# Swapping residues in a nanobody against proteasome assembly chaperone 3

The target was proteasome assembly chaperone 3 from Gastropoda.

Target sequence: MAASVDDTRSKFPVSTNQVAYEVNGIPSEIVVSQFTDKLFIVVTQYKKIGTVLQINKEVILDEMQQASTVYNIKVLLGKDEPLTHVIAKNLTSEINTNKQIILTVALKDSSPQTVKILKSLIKDCVC

Starting nanobody, numbered sequentially along the chain: EVQLVESGGGVVQPGGSLRLSCVASRISSRHWLMAWYRQTPGNQRDWLATIVIPYMPDYADSVKGRFTVSRDNAKNTVYLQMNSLRPEDTALYYCRDLFNGYWGQGTLVTVSS

Structure prediction before any mutation:
């Protein structure tokens, strides 16, 4: 039996980018790890992973042949409330990927202003 | 493919302790999200605790202060230390790989006098 180095190596992240930034006075950390099949994003303001979400983006064409993006968001862990989906969609809205996104979110401040800043920081971490 | 195997379940008196283990066959990835759940008959699985290094673990209020989750990366093992056990802690306990979407088969914990 071969020691299967292959399976864990093939799932090893291609890159990991990280930023720590104070957003509206709150220490914030963003970690983005890119895998072959997934994008792993951690957004935290208190050193915990918080809510865990699985996000799949689909590009569909409407009747006018115009593309739009549909989000399939599943809350894997944490409260599944409408605000949860809104925050997850906004945080990942500027990421251009066809990979499944695993997003973890632990925010002290979920105001629209903070989410807008975090969205921009996440985009910058996804090279 | 990842296989998750829980162990350490058993019968214990109220106030007692048990340590559950969850061994994963292919978890050399540094970013795997692991969680513990439990289930009683006729009910949904309840989340108990989550761990991903380097972040602090998180716990459900019902077990906070009594249960501790930890990870031994060298052994590809996640533990659930359960102290001050109560009859309502009787359940089938599962570990879950949240990143890859796998469940273990479960280990039974019975707390009875």
């Amino acid at each position: 039996m071969a020691a299967s180095v292959d399976d864990t190596r093939s799932k090893f992240p291609v890159s990991t980018n990280q930023v720590a930034y104070e957003v509206n006075g709150i220490p914030s950390e963003i970690v983005v790890s890119q895998f072959t099949d997934k994008l792993f994003i951690v957004v935290t303001q208190y050193k915990k992973i918080g809510t865990v979400l699985q996000i799949n983006k689909e590009v569909i064409l409407d009747e006018m042949q115009q593309a739009s993006t549909v989000y399939n968001i599943k809350v894997l862990l944490g409260k599944d409330e409408p605000l949860t989906h809104v925050i997850a969609k906004n945080l990942t809205s500027e990421i251009n990927t066809n990979k499944q996104i695993i997003l973890t979110v632990a925010l002290k401040d979920s105001s629209p202003q903070t989410v807008k800043i975090l969205k921009s920081l996440i985009k910058d971490c996804v090279c | 493919e990842v296989q998750l195997v829980e162990s350490g379940g058993g019968v214990v008196q109220p106030g007692g302790s048990l340590r559950l283990s969850c061994v994963a066959s292919r978890i050399s990835s540094r970013h795997w999200l692991m969680a513990w759940y439990r289930q009683t008959p006729g009910n949904q699985r309840d989340w108990l605790a989550t761990i991903v290094i380097p972040y602090m673990p998180d716990y459900a209020d019902s077990v906070k202060g009594r249960f501790t989750v930890s990870r031994d990366n060298a052994k590809n093992t996640v533990y659930l230390q359960m102290n001050s056990l109560r009859p309502e802690d009787t359940a089938l306990y599962y570990c879950r790989d949240l990143f890859n979407g796998y469940w273990g088969q479960g280990t039974l914990v019975t707390v009875s006098s």

All structures and effects of swaps below came from computational prediction, not measurement.

## 1. W32I

The first swap put isoleucine in place of the binder's W32, a CDR1 residue with no consistent target contact. The mutant ranked higher than the starting design and became the template. I32 lay against target F35 and F40, suggesting that a compact hydrophobic side chain fitted this aromatic patch more easily than a bulky indole.

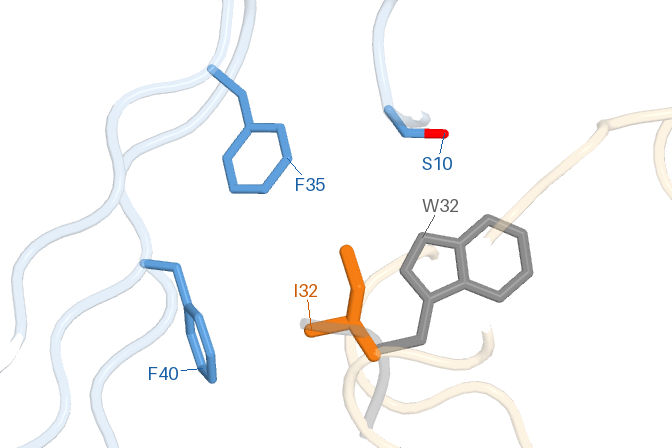
W32I, with the old side chain in gray, the new one in orange, and target S10, F35 and F40 in blue. These views use one predicted model apiece and draw its polar contacts as dashes; the text goes by what most predictions agree on, which may be fewer bonds.

## 2. L33N

Binder L33, also in CDR1, rested on V52 in a target strand. Swapping it for asparagine was predicted to weaken binding greatly, and the template was kept. The mutant could not be placed reliably on the target. A polar amide was probably a poor substitute for leucine against a nonpolar surface.

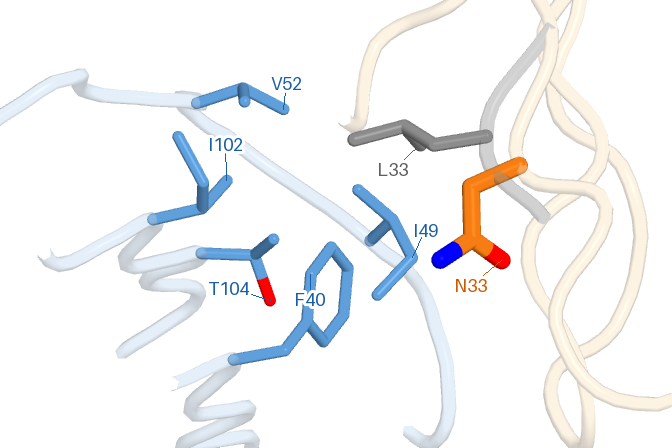
L33N beside target F40, I49, V52, I102 and T104.

## 3. Y55S, L98I, F99Y

In CDR2, binder Y55 hydrogen-bonded to target E29 and contacted V42, K47 and I49. In CDR3, L98 grazed target V52, L76 and L77, while binder F99 sat among target F35, K38, F40 and I102.

The triple mutant ranked far below the template and was dropped. No dependable binding mode emerged. Losing the ring at 55 or burying a hydroxyl at 99 could have been responsible, but neither was tested alone.

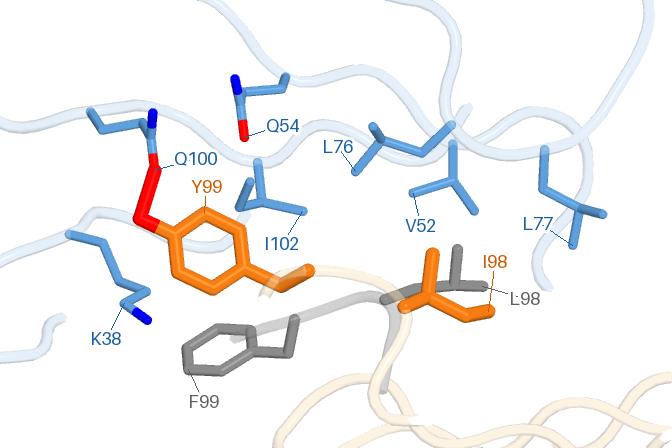
F99Y and L98I with target K38, V52, L76, L77 and I102.

## 4. V52L

The binder's own V52, in CDR2, contacted target I49. Lengthening it to leucine was predicted to be beneficial, and the swap joined the template. L52 kept target I49 and also reached F40, so the extra carbon plausibly bridged two hydrophobic residues.

The surroundings shifted too. Binder H31 met target F35 and binder M56 met target K48, while binder I32 lost its contacts with target F35 and F40.

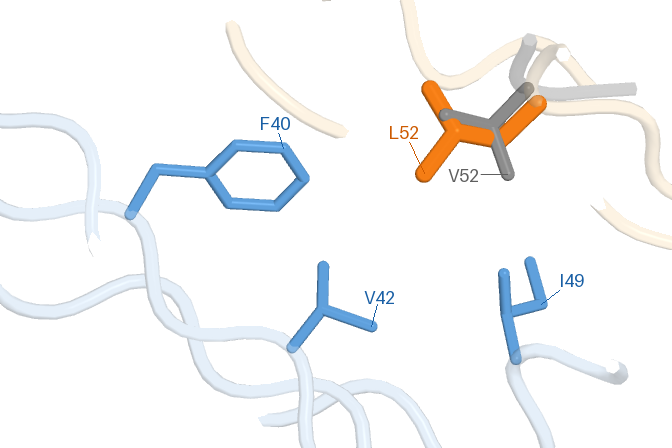
Binder V52L with target F40, V42 and I49.

## 5. S28Y

S28 in CDR1 only brushed target K11. With tyrosine there, the mutant ranked about level with the template, which stayed unchanged. Y28 found no lasting partner, so the added ring apparently lay outside the interface.

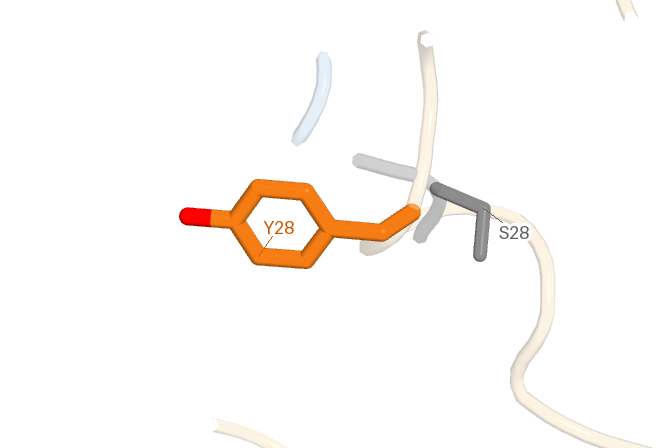
S28Y, with no target residue near enough to draw.

## 6. R26S, M56E, L98I

Binder R26 in CDR1 made glancing contact with target D7. M56 in CDR2 formed a backbone-to-backbone hydrogen bond with target K47 and leaned on K48, and L98 in CDR3 rested on target V52.

Together the swaps were predicted to strengthen binding, and all three were carried forward. S26 had no regular contact. E56 kept the backbone bond and lay against both target lysines, while I98 settled on target L76 and L77. Binder I32 regained target F35 and F40, although binder H31 and L33 lost target F35 and I49, respectively.

An acid beside two lysines and a branched side chain against two leucines both made chemical sense, but no single swap could be credited.

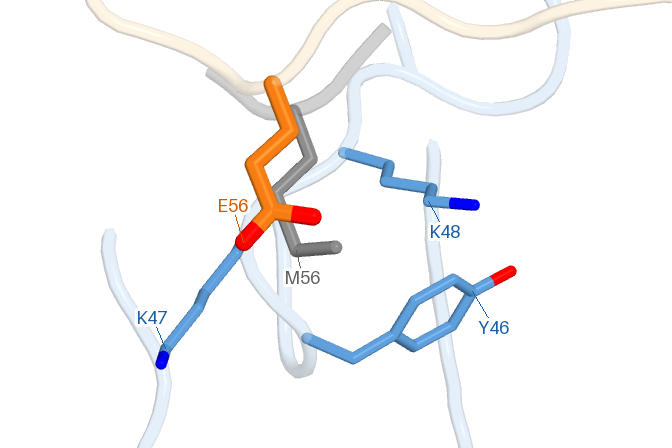
M56E next to target Y46, K47 and K48.

## 7. Y55L

Binder Y55 now lay across target V42, T44, K47 and I49. The swap to leucine was predicted to be neutral and was not adopted. L55 held only target K47 and I49. Around target K48, binder E56 gained a salt bridge, P57 gained a backbone hydrogen bond, and D58 traded its salt bridge for packing. These adjustments may have offset the smaller footprint.

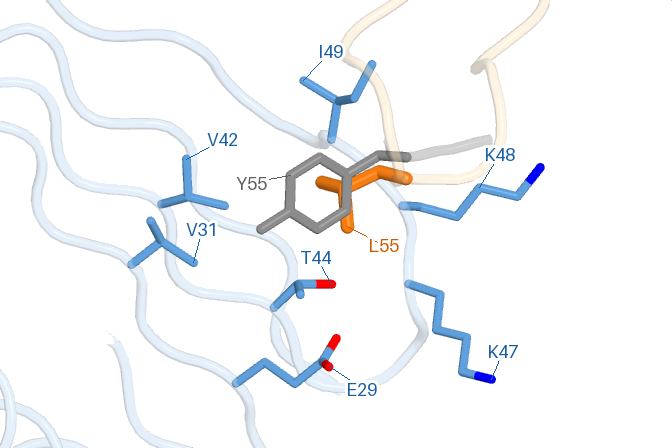
Y55L among target E29, V31, V42, T44, K47, K48 and I49.

## 8. Y55F

This swap removed only the hydroxyl from binder Y55, whose side chain covered target V42, T44, K47 and I49. The ranking hardly moved, and tyrosine stayed. F55 retained all those partners, and binder D58 added packing against target K48. The hydroxyl therefore seemed dispensable in this template.

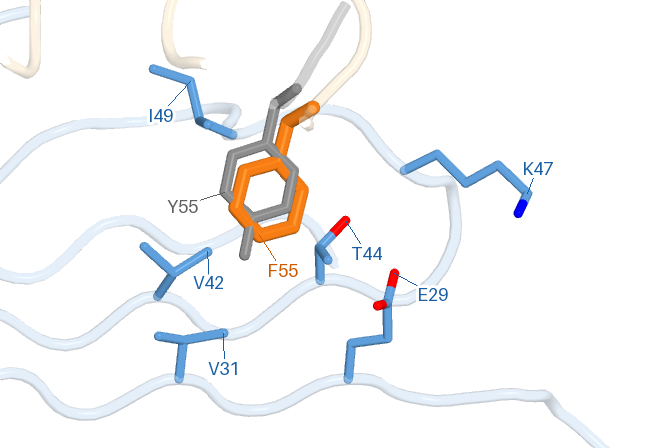
Y55F among target E29, V31, V42, T44, K47 and I49.

## 9. I32N, R96L, F99L

Binder I32 contacted target F35 and F40, and R96 in CDR3 hydrogen-bonded to the backbone of target L76. Binder F99 nestled against target F35, K38, F40 and I102.

The combination was predicted to be deleterious and was discarded. N32 merely skimmed target F35, and L96 lost the hydrogen bond. L99 still contacted the three hydrophobic partners and made a backbone hydrogen bond to target K38. Binder D58 also lost its salt bridge to target K48, and binder I98 left target L76. The losses at 32 and 96 looked like plausible causes, though neither was isolated.

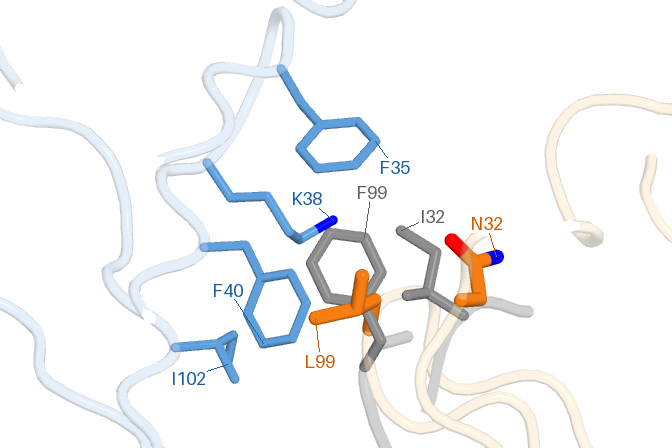
F99L and I32N with target F35, K38, F40 and I102.

## 10. L33Q

Glutamine replaced binder L33, which sat on target V52. This mutant ranked far lower, leaving the template in place. Its position on the target was uncertain. As with asparagine, polarity was the likely problem, and a longer amide did not relieve it.

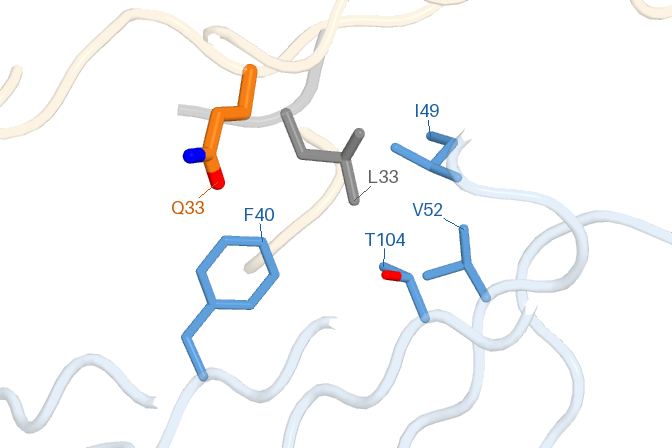
L33Q laid onto the earlier design's pose, with target F40, I49, V52 and T104.

## 11. L52E, P57S, F99L

Binder L52 spanned target F40 and I49, and P57 in CDR2 lightly touched target K48. Binder F99 occupied the patch formed by target F35, K38, F40 and I102.

Predicted binding weakened sharply, so none of the swaps was kept. E52 retained target I49 but lost F40, S57 had no stable contact, and L99 kept the phenylalanine's partners. Binder T50 lost target I49 and binder R96 lost its hydrogen bond, despite new packing by binder L33 and Y55. A carboxylate on a hydrophobic surface was the main suspect, although the other swaps may have contributed.

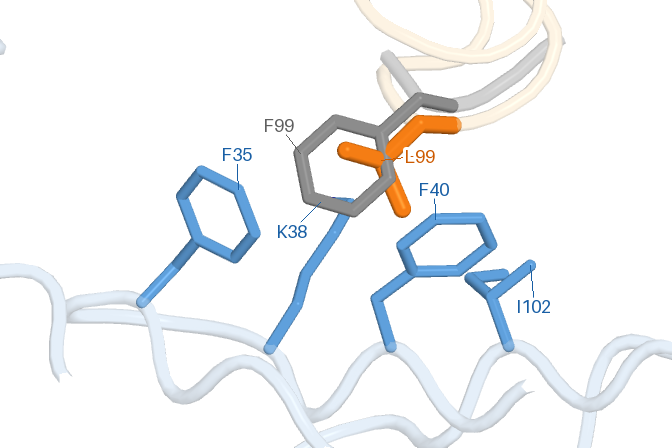
F99L against target F35, K38, F40 and I102.

## 12. L33E

Here binder L33, the partner of target V52, became glutamate. The swap was predicted to be strongly deleterious and was rejected. No trustworthy pose was obtained. With two amides and an acid all faring alike, the simplest inference was that this position needed a nonpolar side chain.

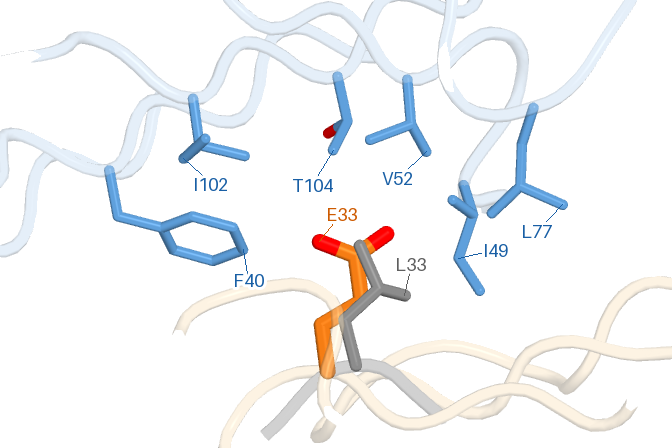
L33E with target F40, I49, V52, L77, I102 and T104.

## 13. R30S

R30 in CDR1 formed a salt bridge with target D37 and lay along target K11 and F35. Serine ranked about the same, and the template kept arginine. S30 lost the salt bridge but preserved both other contacts and hydrogen-bonded to the backbone of target K11. Either the new bond compensated, or the charge pair had contributed little.

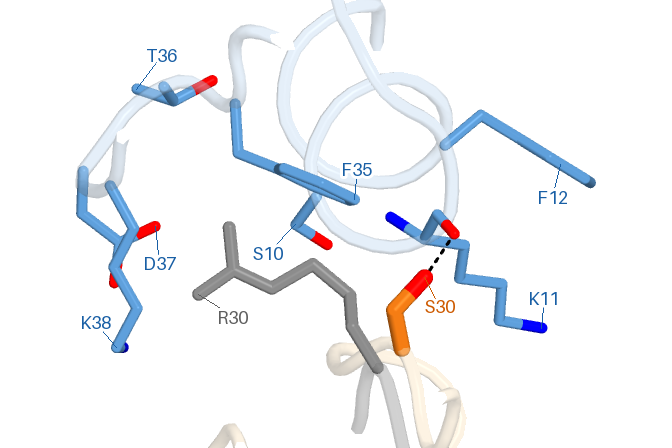
R30S near target S10, K11, F12, F35 and D37.

## 14. I27Q, R30Q, L52P

Binder I27 in CDR1 had no persistent partner, whereas R30 engaged target K11, F35 and D37. Binder L52 bridged target F40 and I49.

The mutant ranked much lower and was set aside. Q27 remained unengaged, and Q30 contacted target S10 and F35, with a backbone-to-backbone bond to S10. P52 no longer reached target F40, and binder T50 lost target I49. Since position 30 had tolerated serine, proline seemed the likeliest cause, perhaps through its short reach and constrained backbone.

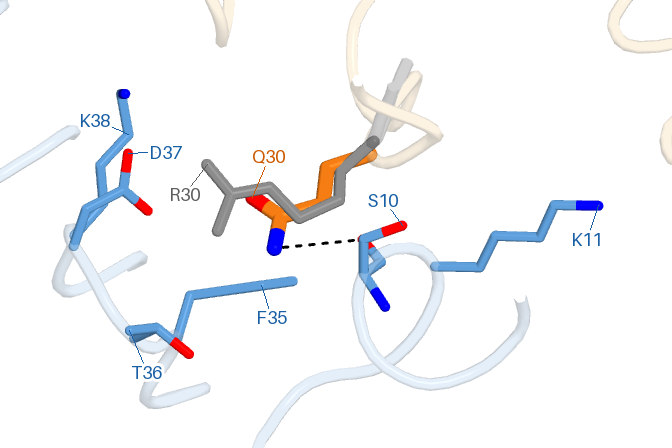
R30Q near target S10, K11, F35 and D37.

## 15. N100T

N100 in CDR3 made only marginal contact with target K38. Threonine there was predicted to weaken binding, so asparagine remained. T100 had no consistent partner, and binder R96 lost its bond to target L76, although binder Y55 picked up target K48. The branched side chain may have altered the CDR3 conformation, since the direct contacts at 100 explained little.

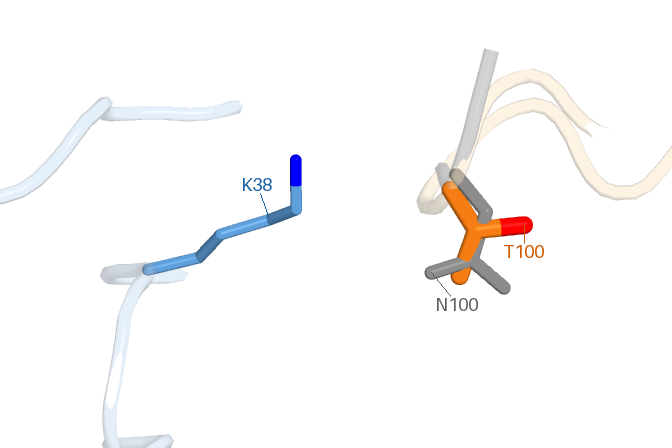
N100T beside target K38.

## 16. S28P, R30G, D58E

Binder S28 grazed target R9, and binder R30 contacted target K11, F35 and D37. D58 in CDR2 formed a salt bridge with target K48.

The set was predicted to be neutral and was not carried forward. P28 had no lasting contact, and G30 only brushed target K11. E58 lay against target K48 and hydrogen-bonded to the backbone of target G50. The arginine again looked expendable, though a gain at 58 could have masked a loss.

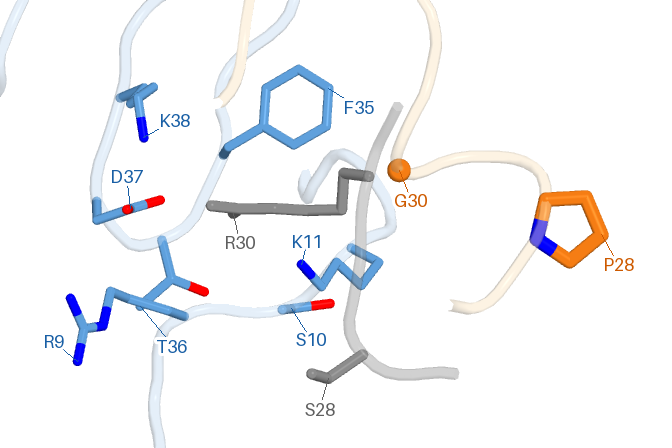
R30G and S28P with target R9, S10, K11, F35 and D37.

## 17. S28I, P57I, R96Q

Binder S28 and P57 lightly touched target R9 and K48, respectively, while binder R96 bonded to the backbone of target L76. The three swaps ranked far below the template, which was retained. None of the new residues made a stable target contact. Glutamine may have been too short to replace arginine's bond, and removing proline may have loosened CDR2, but these effects could not be separated.

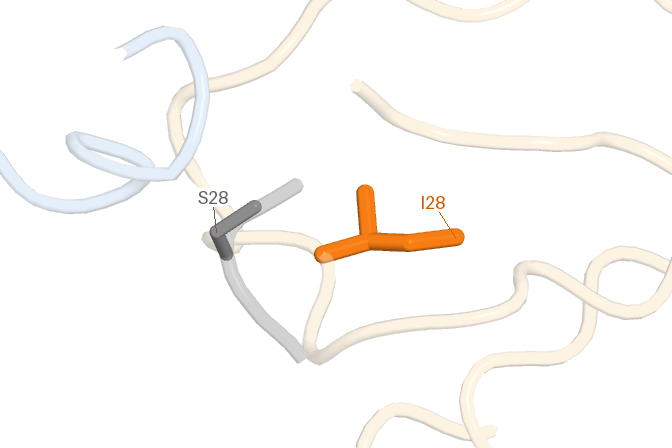
S28I, with the old binder laid onto the new pose and no target residue close enough to draw.

## 18. D58Y

Tyrosine replaced binder D58, the salt-bridge partner of target K48. This swap was predicted to be deleterious, and the template stood. Y58 found no steady partner, and the backbone bond between binder E56 and target K47 disappeared. Glutamate had been tolerated in a combination even without the salt bridge, so the cost probably reflected lost negative charge or a wider disturbance along this target loop.

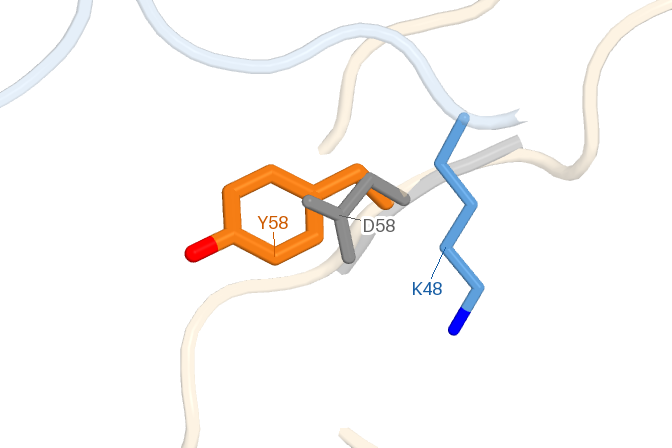
D58Y beside target K48.

## The best design and what the target favored

The best design was mutant 6, carrying R26S, W32I, V52L, M56E and L98I. It ranked far higher than the start, and its interface was predicted with confidence.

Final sequence: EVQLVESGGGVVQPGGSLRLSCVASSISSRHILMAWYRQTPGNQRDWLATILIPYEPDYADSVKGRFTVSRDNAKNTVYLQMNSLRPEDTALYYCRDIFNGYWGQGTLVTVSS

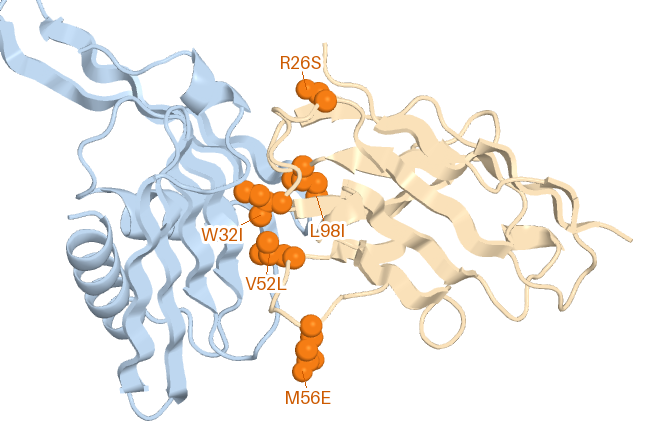
The whole final complex, with the target in pale blue, the binder in pale orange, and side chains that differ from the start as orange spheres.

The predictions favored hydrophobic coverage of the target's strands and adjoining loops. Binder I32 and F99 covered target F35 and F40, binder L52 bridged target F40 and I49, and binder L33 sat on target V52. Binder W47, T50 and I98 gathered around target L77. Isoleucine at 32 and leucine at 52 each helped as single swaps, while position 55 accepted tyrosine, phenylalanine or leucine.

Around this core, the favored design placed acidic binder E56 and D58 by target K47 and K48, and binder R96 within reach of the target L76 backbone. Binder positions 28 and 30 tolerated some variety without gain.

The predictions argued most clearly against amide or acidic side chains at binder position 33, and also against tyrosine at 58 and threonine at 100. Glutamate or proline at 52 and replacement of R96 or F99 also looked best avoided, though that evidence came only from combined swaps.